Interviewer: The target is a HesB family protein from Coxiellaceae.

Target sequence: MTQAETIIEFTKAAYTHIQSLIKKRTEHSFFRLSIKKTGCSGYMYQPEIVENPKENDVLMKTAIGLSVAIDPKCLHMIKGTVVDYVKKDLGQYQLHFNNPNAIGACGCGESFHLKEE

Starting nanobody: QVQLQESGGGLVQAGGSLRLSCAASRSLDSIVVLNWYRQPPGMQRELVATIYRGGSTEYADSVKGRFTISRDRARNTVYLQMNSLKPEDTGVYYCNALEINVLKMTLSDYWGQGTQVTVSS

Predicted structure:
Amino acid sequence: MTQAETIIEFTKAAYTHIQSLIKKRTEHSFFRLSIKKTGCSGYMYQPEIVENPKENDVLMKTAIGLSVAIDPKCLHMIKGTVVDYVKKDLGQYQLHFNNPNAIGACGCGESFHLKEE
Amino acid sequence: QVQLQESGGGLVQAGGSLRLSCAASRSLDSIVVLNWYRQPPGMQRELVATIYRGGSTEYADSVKGRFTISRDRARNTVYLQMNSLKPEDTGVYYCNALEINVLKMTLSDYWGQGTQVTVSS
């Protein structure tokens, strides 16, 4: 009945960037993803590099070796997200979250609203 | 696959109590999040209570102090103790479990079929 869905994927560009940040900290650090509520119905992605995941975090490792910690509060909201590292119009690069559950994302991809269920 | 079956719903007077049970078809040890949702008449399903694998809990503001989520690992069962019930608590209550496969990086999302709770004034 219930089908398993991919939680999160990373492009080569995103992986390369995140791994470089991890190596600058400690090699055992995690890419941690959580969300922050903004206003009544908006959300913001909170990516960070942490040495110690939080108690309830879901811990996993990608096939190419990236250590990931996900705040379980956001699993439903972010499932199916592809994380990319993209060049903006002004030449700077930033993480971009391509989230199939989101509508109304800002042009920078930092905030989003959930589709109605 | 995990099958979830709710029970314990029924008709109760305002101010009364009910305990909902959610029996799982196998061990809950691989489940990272267990939720109770409810769907009031004519409204969308809303989250009521959460218990995480590590044991911490969270509640919707509307039920804090009145509802308690818990689990019995030996019986593979999750409970929702509902006290001081109000007519606004009327709805179908659903058990929900999130299971991850860390090697495949996948999420499985299991739902029970629901149990009706009706609170009369």

Designer: Every structure and outcome here is computed, and none has been measured.

Interviewer: Numbering straight along each chain, what does Met105→Tyr do in the nanobody's CDR3?

Designer: It is expected to reduce affinity. Met105 lies against the target's Met60 and Thr62, and its backbone hydrogen-bonds to that of the target's Ile7. With tyrosine, the complex cannot be modelled reliably. A rigid ring may not fit where a flexible chain does, and Met105 stays.

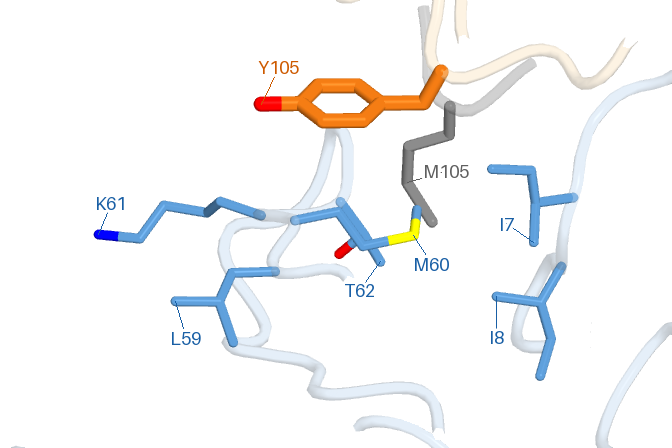
Met105→Tyr near target Ile7, Met60 and Thr62, with the old side chain gray, the new one orange and target residues blue. Dashes in these pictures mark polar contacts in a single prediction; only those that persist from model to model count as bonds in the text.

Interviewer: What about Gly54→Pro in CDR2?

Designer: That swap is predicted to boost binding, and it joins the best design so far. Glycine only grazes the target's loop residues Glu55 and Asn56, whereas proline rests against Glu55. The likely benefit is a small side chain to meet that loop, perhaps with a less floppy backbone.

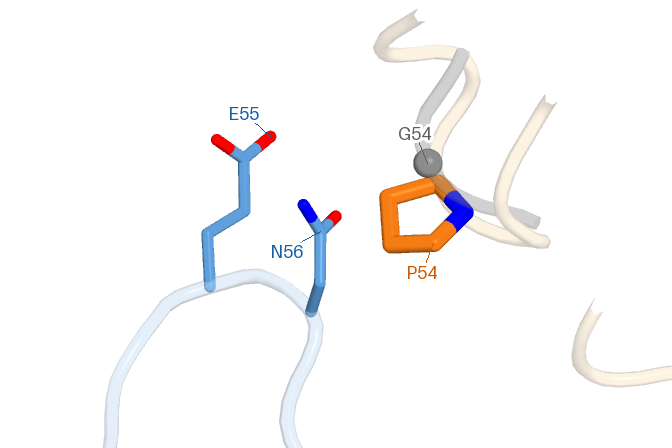
Gly54→Pro beside target Glu55 and Asn56.

Interviewer: With Pro54 in place, how does Leu98→Gly in CDR3 fare?

Designer: It is computed to be strongly unfavorable. Leu98 leans on Leu75 and His76 in a target helix, and with glycine no dependable binding arrangement emerges. Removing the side chain probably takes away nonpolar cover for that helix and may also loosen CDR3. Leucine is kept.

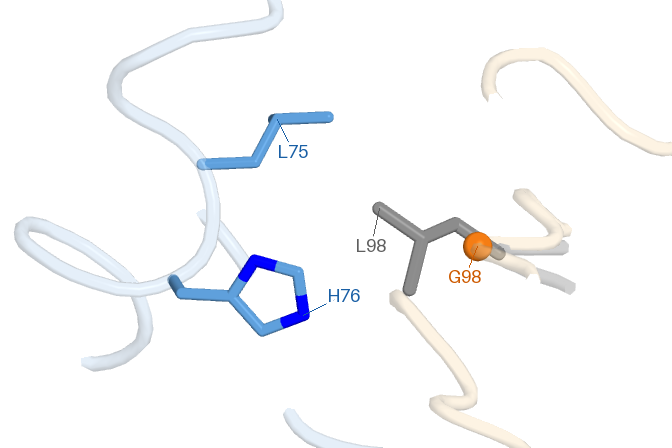
Leu98→Gly beside target Leu75 and His76.

Interviewer: And Asn101→Asp, in the same loop?

Designer: Predicted affinity is essentially unchanged. Neither residue makes lasting contact with the target, so the added negative charge has no obvious partner there. Elsewhere, the binder's Gln1 picks up a hydrogen bond to the backbone of target Thr2, without apparent benefit. The swap is not carried forward.

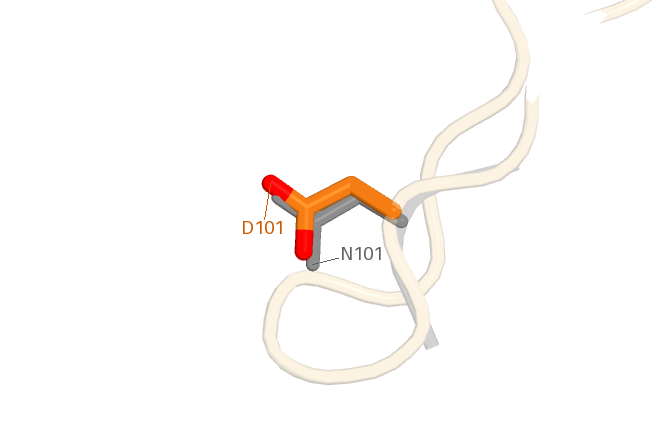
Asn101→Asp, with no target residue near enough to be drawn.

Interviewer: What happens with Tyr52→Ile in CDR2?

Designer: This is predicted to diminish binding. Tyrosine spans the target's Asn56 and Pro72, while isoleucine reaches only Pro72. The binder's Val32 also comes away from target Val58, and Pro54 from Glu55. In return, its Val33 meets Pro72 and its Asp109 forms a salt bridge with target Lys79, but that seems not to compensate. The ring may help seat the neighboring residues, and it stays.

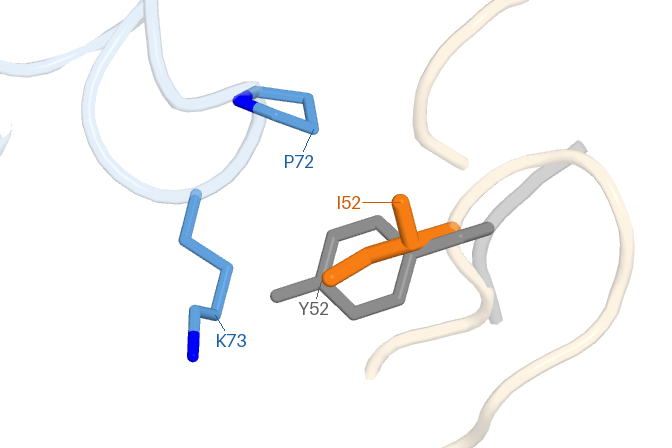
Tyr52→Ile near target Pro72 and Lys73, with the old binder overlaid on the new pose.

Interviewer: Next door is Arg53. What does Arg53→Gln do?

Designer: It is computed to be about neutral. Neither arginine nor glutamine engages the target steadily, which is probably why losing the positive charge matters so little. The best design so far keeps Arg53.

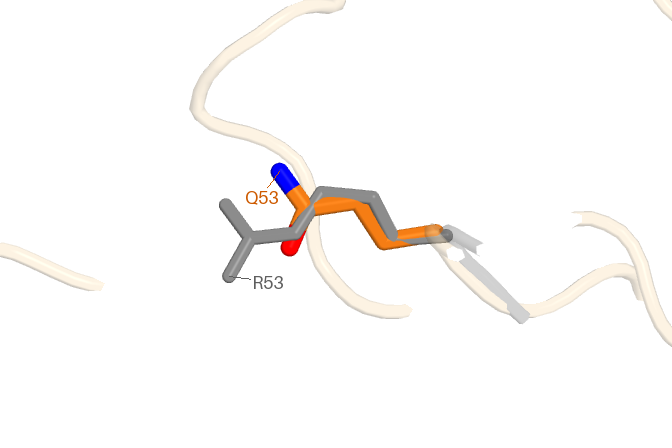
Arg53→Gln, with no target residue within drawing range.

Interviewer: How about Ser56→Tyr, also in CDR2?

Designer: Tyrosine there is expected to reduce affinity. The binder's Ser56 hydrogen-bonds to the target's Asn56, and after the swap the docking becomes uncertain. Tyrosine also has a hydroxyl, but holds it much farther from the backbone, so it plausibly overshoots a partner that serine reaches easily. Serine remains.

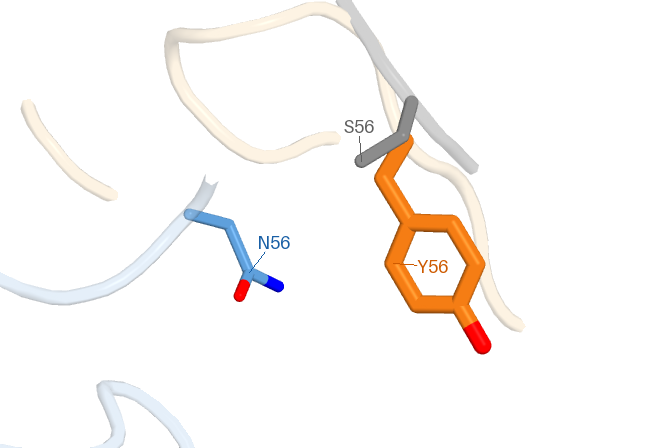
Ser56→Tyr beside target Asn56.

Interviewer: Back in CDR3, what comes of Ile100→Val?

Designer: It is expected to enhance affinity by a large margin, so Val100 enters the best design so far. Valine touches the same hydrophobic target residues as isoleucine, Ile7 and Val58. The gains appear elsewhere: the binder's Val102 now meets target Met60, Pro54 reaches Asn56, and Gln1 hydrogen-bonds to the backbone of Thr2. My inference is that a side chain one carbon smaller lets the surrounding surfaces settle together more closely.

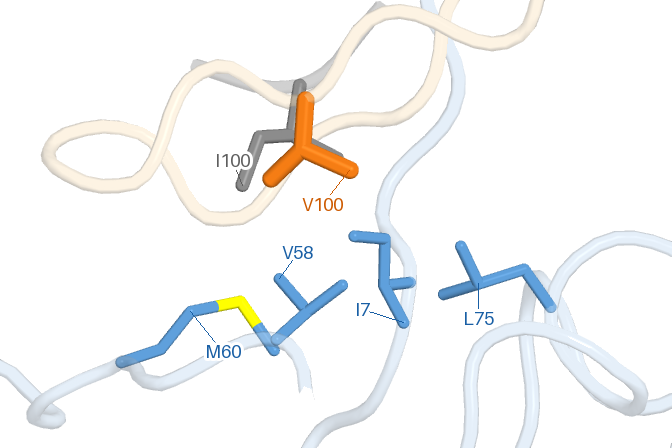
Ile100→Val among target Ile7, Val58, Met60 and Leu75.

Interviewer: On the design with Pro54 and Val100, what does Leu107→Trp do in CDR3?

Designer: It is predicted to diminish binding sharply. Leu107 sits among the target's Ile7, Leu75 and Lys79, and makes a backbone hydrogen bond with Glu5. Tryptophan keeps that bond and still meets Ile7 and Lys79, but it loses Leu75 and lies against Glu5 and His76 instead. The ring system is probably too bulky for the nonpolar niche, so leucine stays.

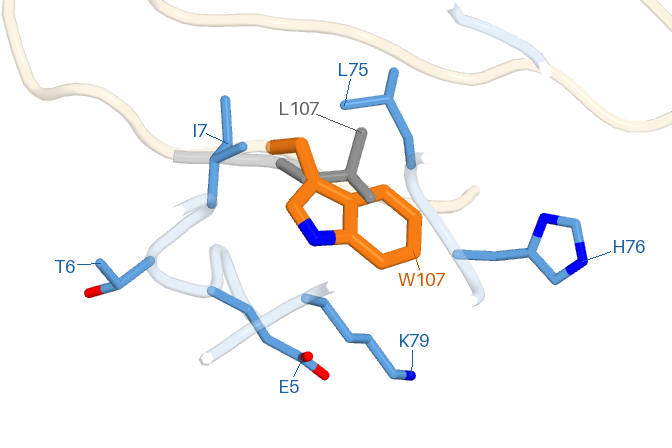
Leu107→Trp among target Glu5, Ile7, Leu75, His76 and Lys79.

Interviewer: And its neighbor, with Thr106→Ser?

Designer: The swap is computed to be unfavorable. Threonine rests on the target's Ala4 and Glu5, while serine merely brushes the stretch from Ala4 to Ile7. The bond between binder Gln1 and target Thr2 disappears too. Threonine's extra methyl group may supply the snug contact, and its branching favors the extended backbone suited to pairing with another chain. Thr106 is retained.

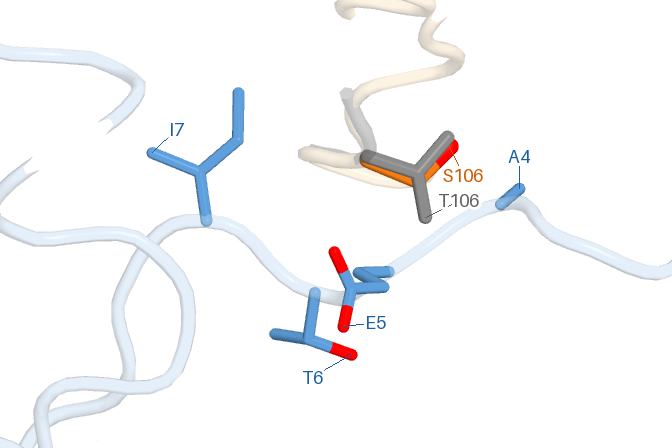
Thr106→Ser alongside target Ala4, Glu5, Thr6 and Ile7.

Interviewer: Returning to CDR2, how does Pro54→Ser compare?

Designer: Binding is predicted to stay about level. Proline lies against the target's Glu55 and Asn56. Serine keeps the Glu55 contact and hydrogen-bonds to Asn56 through both backbone and side chain, while the salt bridge from binder Asp109 to target Lys79 appears. Those polar bonds may only repay the cost of displacing water and giving up proline's rigidity. Either small residue seems to suit this spot, and Pro54 stays.

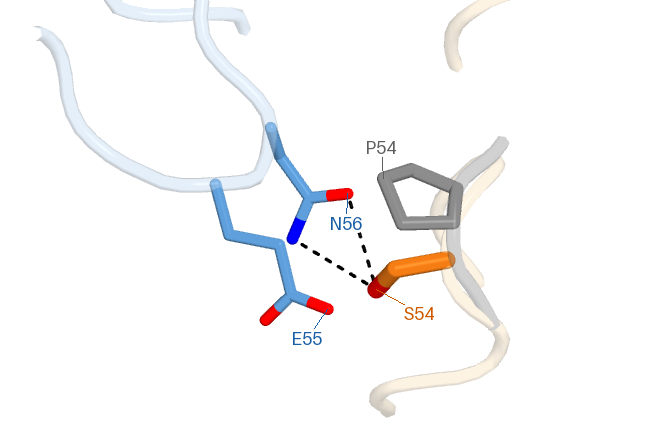
Pro54→Ser beside target Glu55 and Asn56.

Interviewer: What does the trial of Leu107→Asn show?

Designer: A large reduction in affinity is expected. Leucine's contacts with the target's Ile7, Leu75 and Lys79 give way to a complex too uncertain to interpret. Asparagine is close to leucine in size, but its polar amide is presumably a poor match for these greasy surroundings. The swap is dropped.

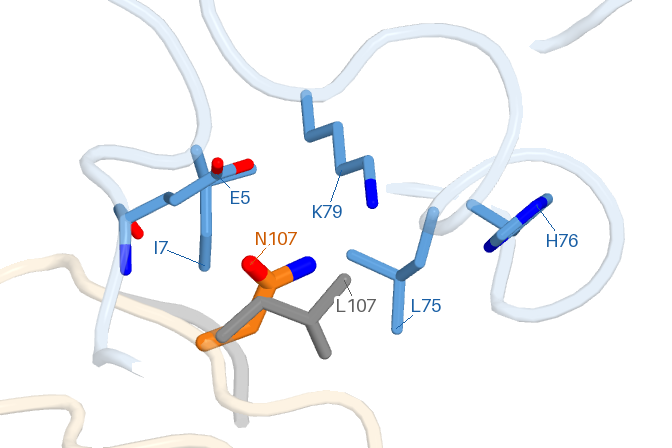
Leu107→Asn near target Glu5, Ile7, Leu75, His76 and Lys79.

Interviewer: What about Leu98→Val?

Designer: It makes little difference to predicted binding. In the best design so far, Leu98 touches the target's Leu75, and valine touches His76 instead. Set beside the glycine trial, this suggests the position needs a hydrophobic side chain against the helix but allows some latitude in its shape. Leu98 is left in place.

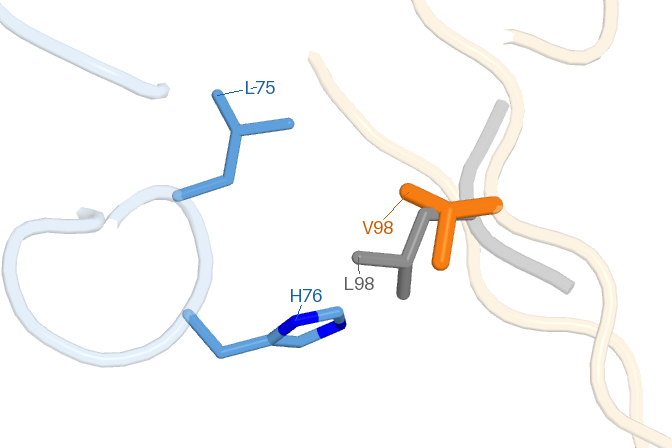
Leu98→Val beside target Leu75 and His76.

Interviewer: How does Tyr52→Ile fare now that Val100 is present?

Designer: It is again computed to be unfavorable. This time isoleucine meets the same target residues as tyrosine: Asn56, Pro72 and Lys73. The binder also gains contacts from Val33 to Pro72 and from framework Gln44 to Glu116, along with the Asp109 salt bridge to Lys79. However, Val32 again loses target Val58, and Pro54 loses both Glu55 and Asn56. The recurring losses suggest that tyrosine helps position CDR1 and CDR2, so it is kept.

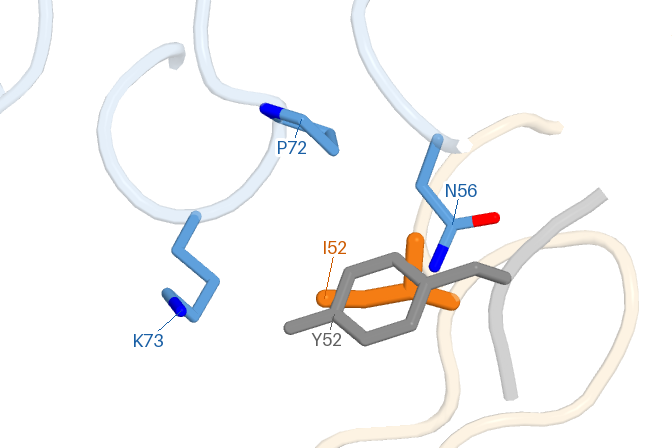
Tyr52→Ile among target Asn56, Pro72 and Lys73.

Interviewer: And Leu107→Ile?

Designer: This swap is predicted to diminish binding, though less than tryptophan or asparagine. Isoleucine preserves the backbone bond to the target's Glu5 and the contacts with Ile7, Leu75 and Lys79, and adds some contact with Glu5. Its own contacts therefore don't explain the result. The binder's Val102 does lose target Met60, so branching nearer the backbone may nudge the loop out of place. Leucine stays.

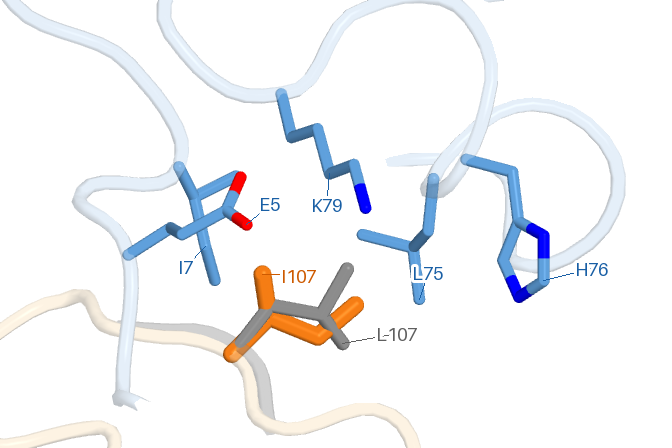
Leu107→Ile among target Glu5, Ile7, Leu75, His76 and Lys79.

Interviewer: What does Met105→Gly do?

Designer: Affinity is expected to be reduced. Glycine keeps the backbone hydrogen bond with the target's Ile7, but methionine's contacts with Met60 and Thr62 vanish, and the binder's Val102 loses Met60 as well. Backbone pairing alone appears insufficient. Taken with the tyrosine trial, this points to a side chain that covers the target's strand yet can bend to fit it. Met105 is kept.

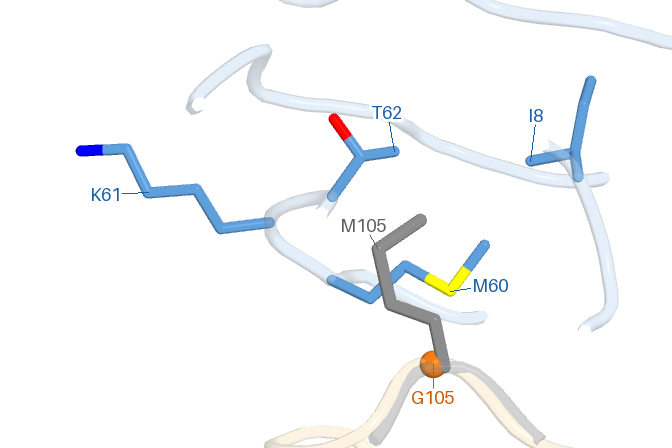
Met105→Gly near target Ile8, Met60, Lys61 and Thr62.

Interviewer: Which design is the best overall?

Designer: The one carrying Gly54→Pro and Ile100→Val. It is expected to enhance affinity greatly relative to the starting nanobody, although confidence in its modelled interface is only moderate.

Final sequence: QVQLQESGGGLVQAGGSLRLSCAASRSLDSIVVLNWYRQPPGMQRELVATIYRPGSTEYADSVKGRFTISRDRARNTVYLQMNSLKPEDTGVYYCNALEVNVLKMTLSDYWGQGTQVTVSS

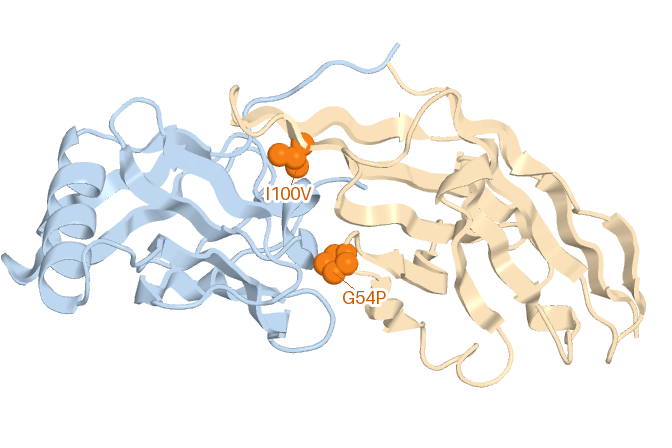
The final complex, with the target pale blue, the binder pale orange and the side chains that differ from the start as orange spheres.

Interviewer: So what does this target want from a binder?

Designer: The predictions favor a CDR3 that runs along the target's N-terminal segment, with backbone hydrogen bonds from binder residues 105 and 107 to Ile7 and Glu5, supported by closely fitted side chains. That means leucine at 107 between the target's Ile7 and Leu75, flexible methionine at 105 over Met60 and Thr62, and threonine at 106 against Ala4 and Glu5. Valine is preferred to isoleucine at 100, by Ile7 and Val58, while either leucine or valine serves at 98 against the helix.

In CDR2, they favor tyrosine at 52 by the target's Pro72, proline or serine at 54 by Glu55, and serine at 56 to bond with Asn56. The swaps tried at 53 and 101, which lack steady target contact, make little predicted difference.

The changes they disfavor are bulky aromatics at 56, 105 or 107, glycine at 98 or 105, isoleucine at 52, serine at 106, and a polar or differently branched residue at 107. Across these trials, fit appears to count for more than added bulk or extra polar bonds.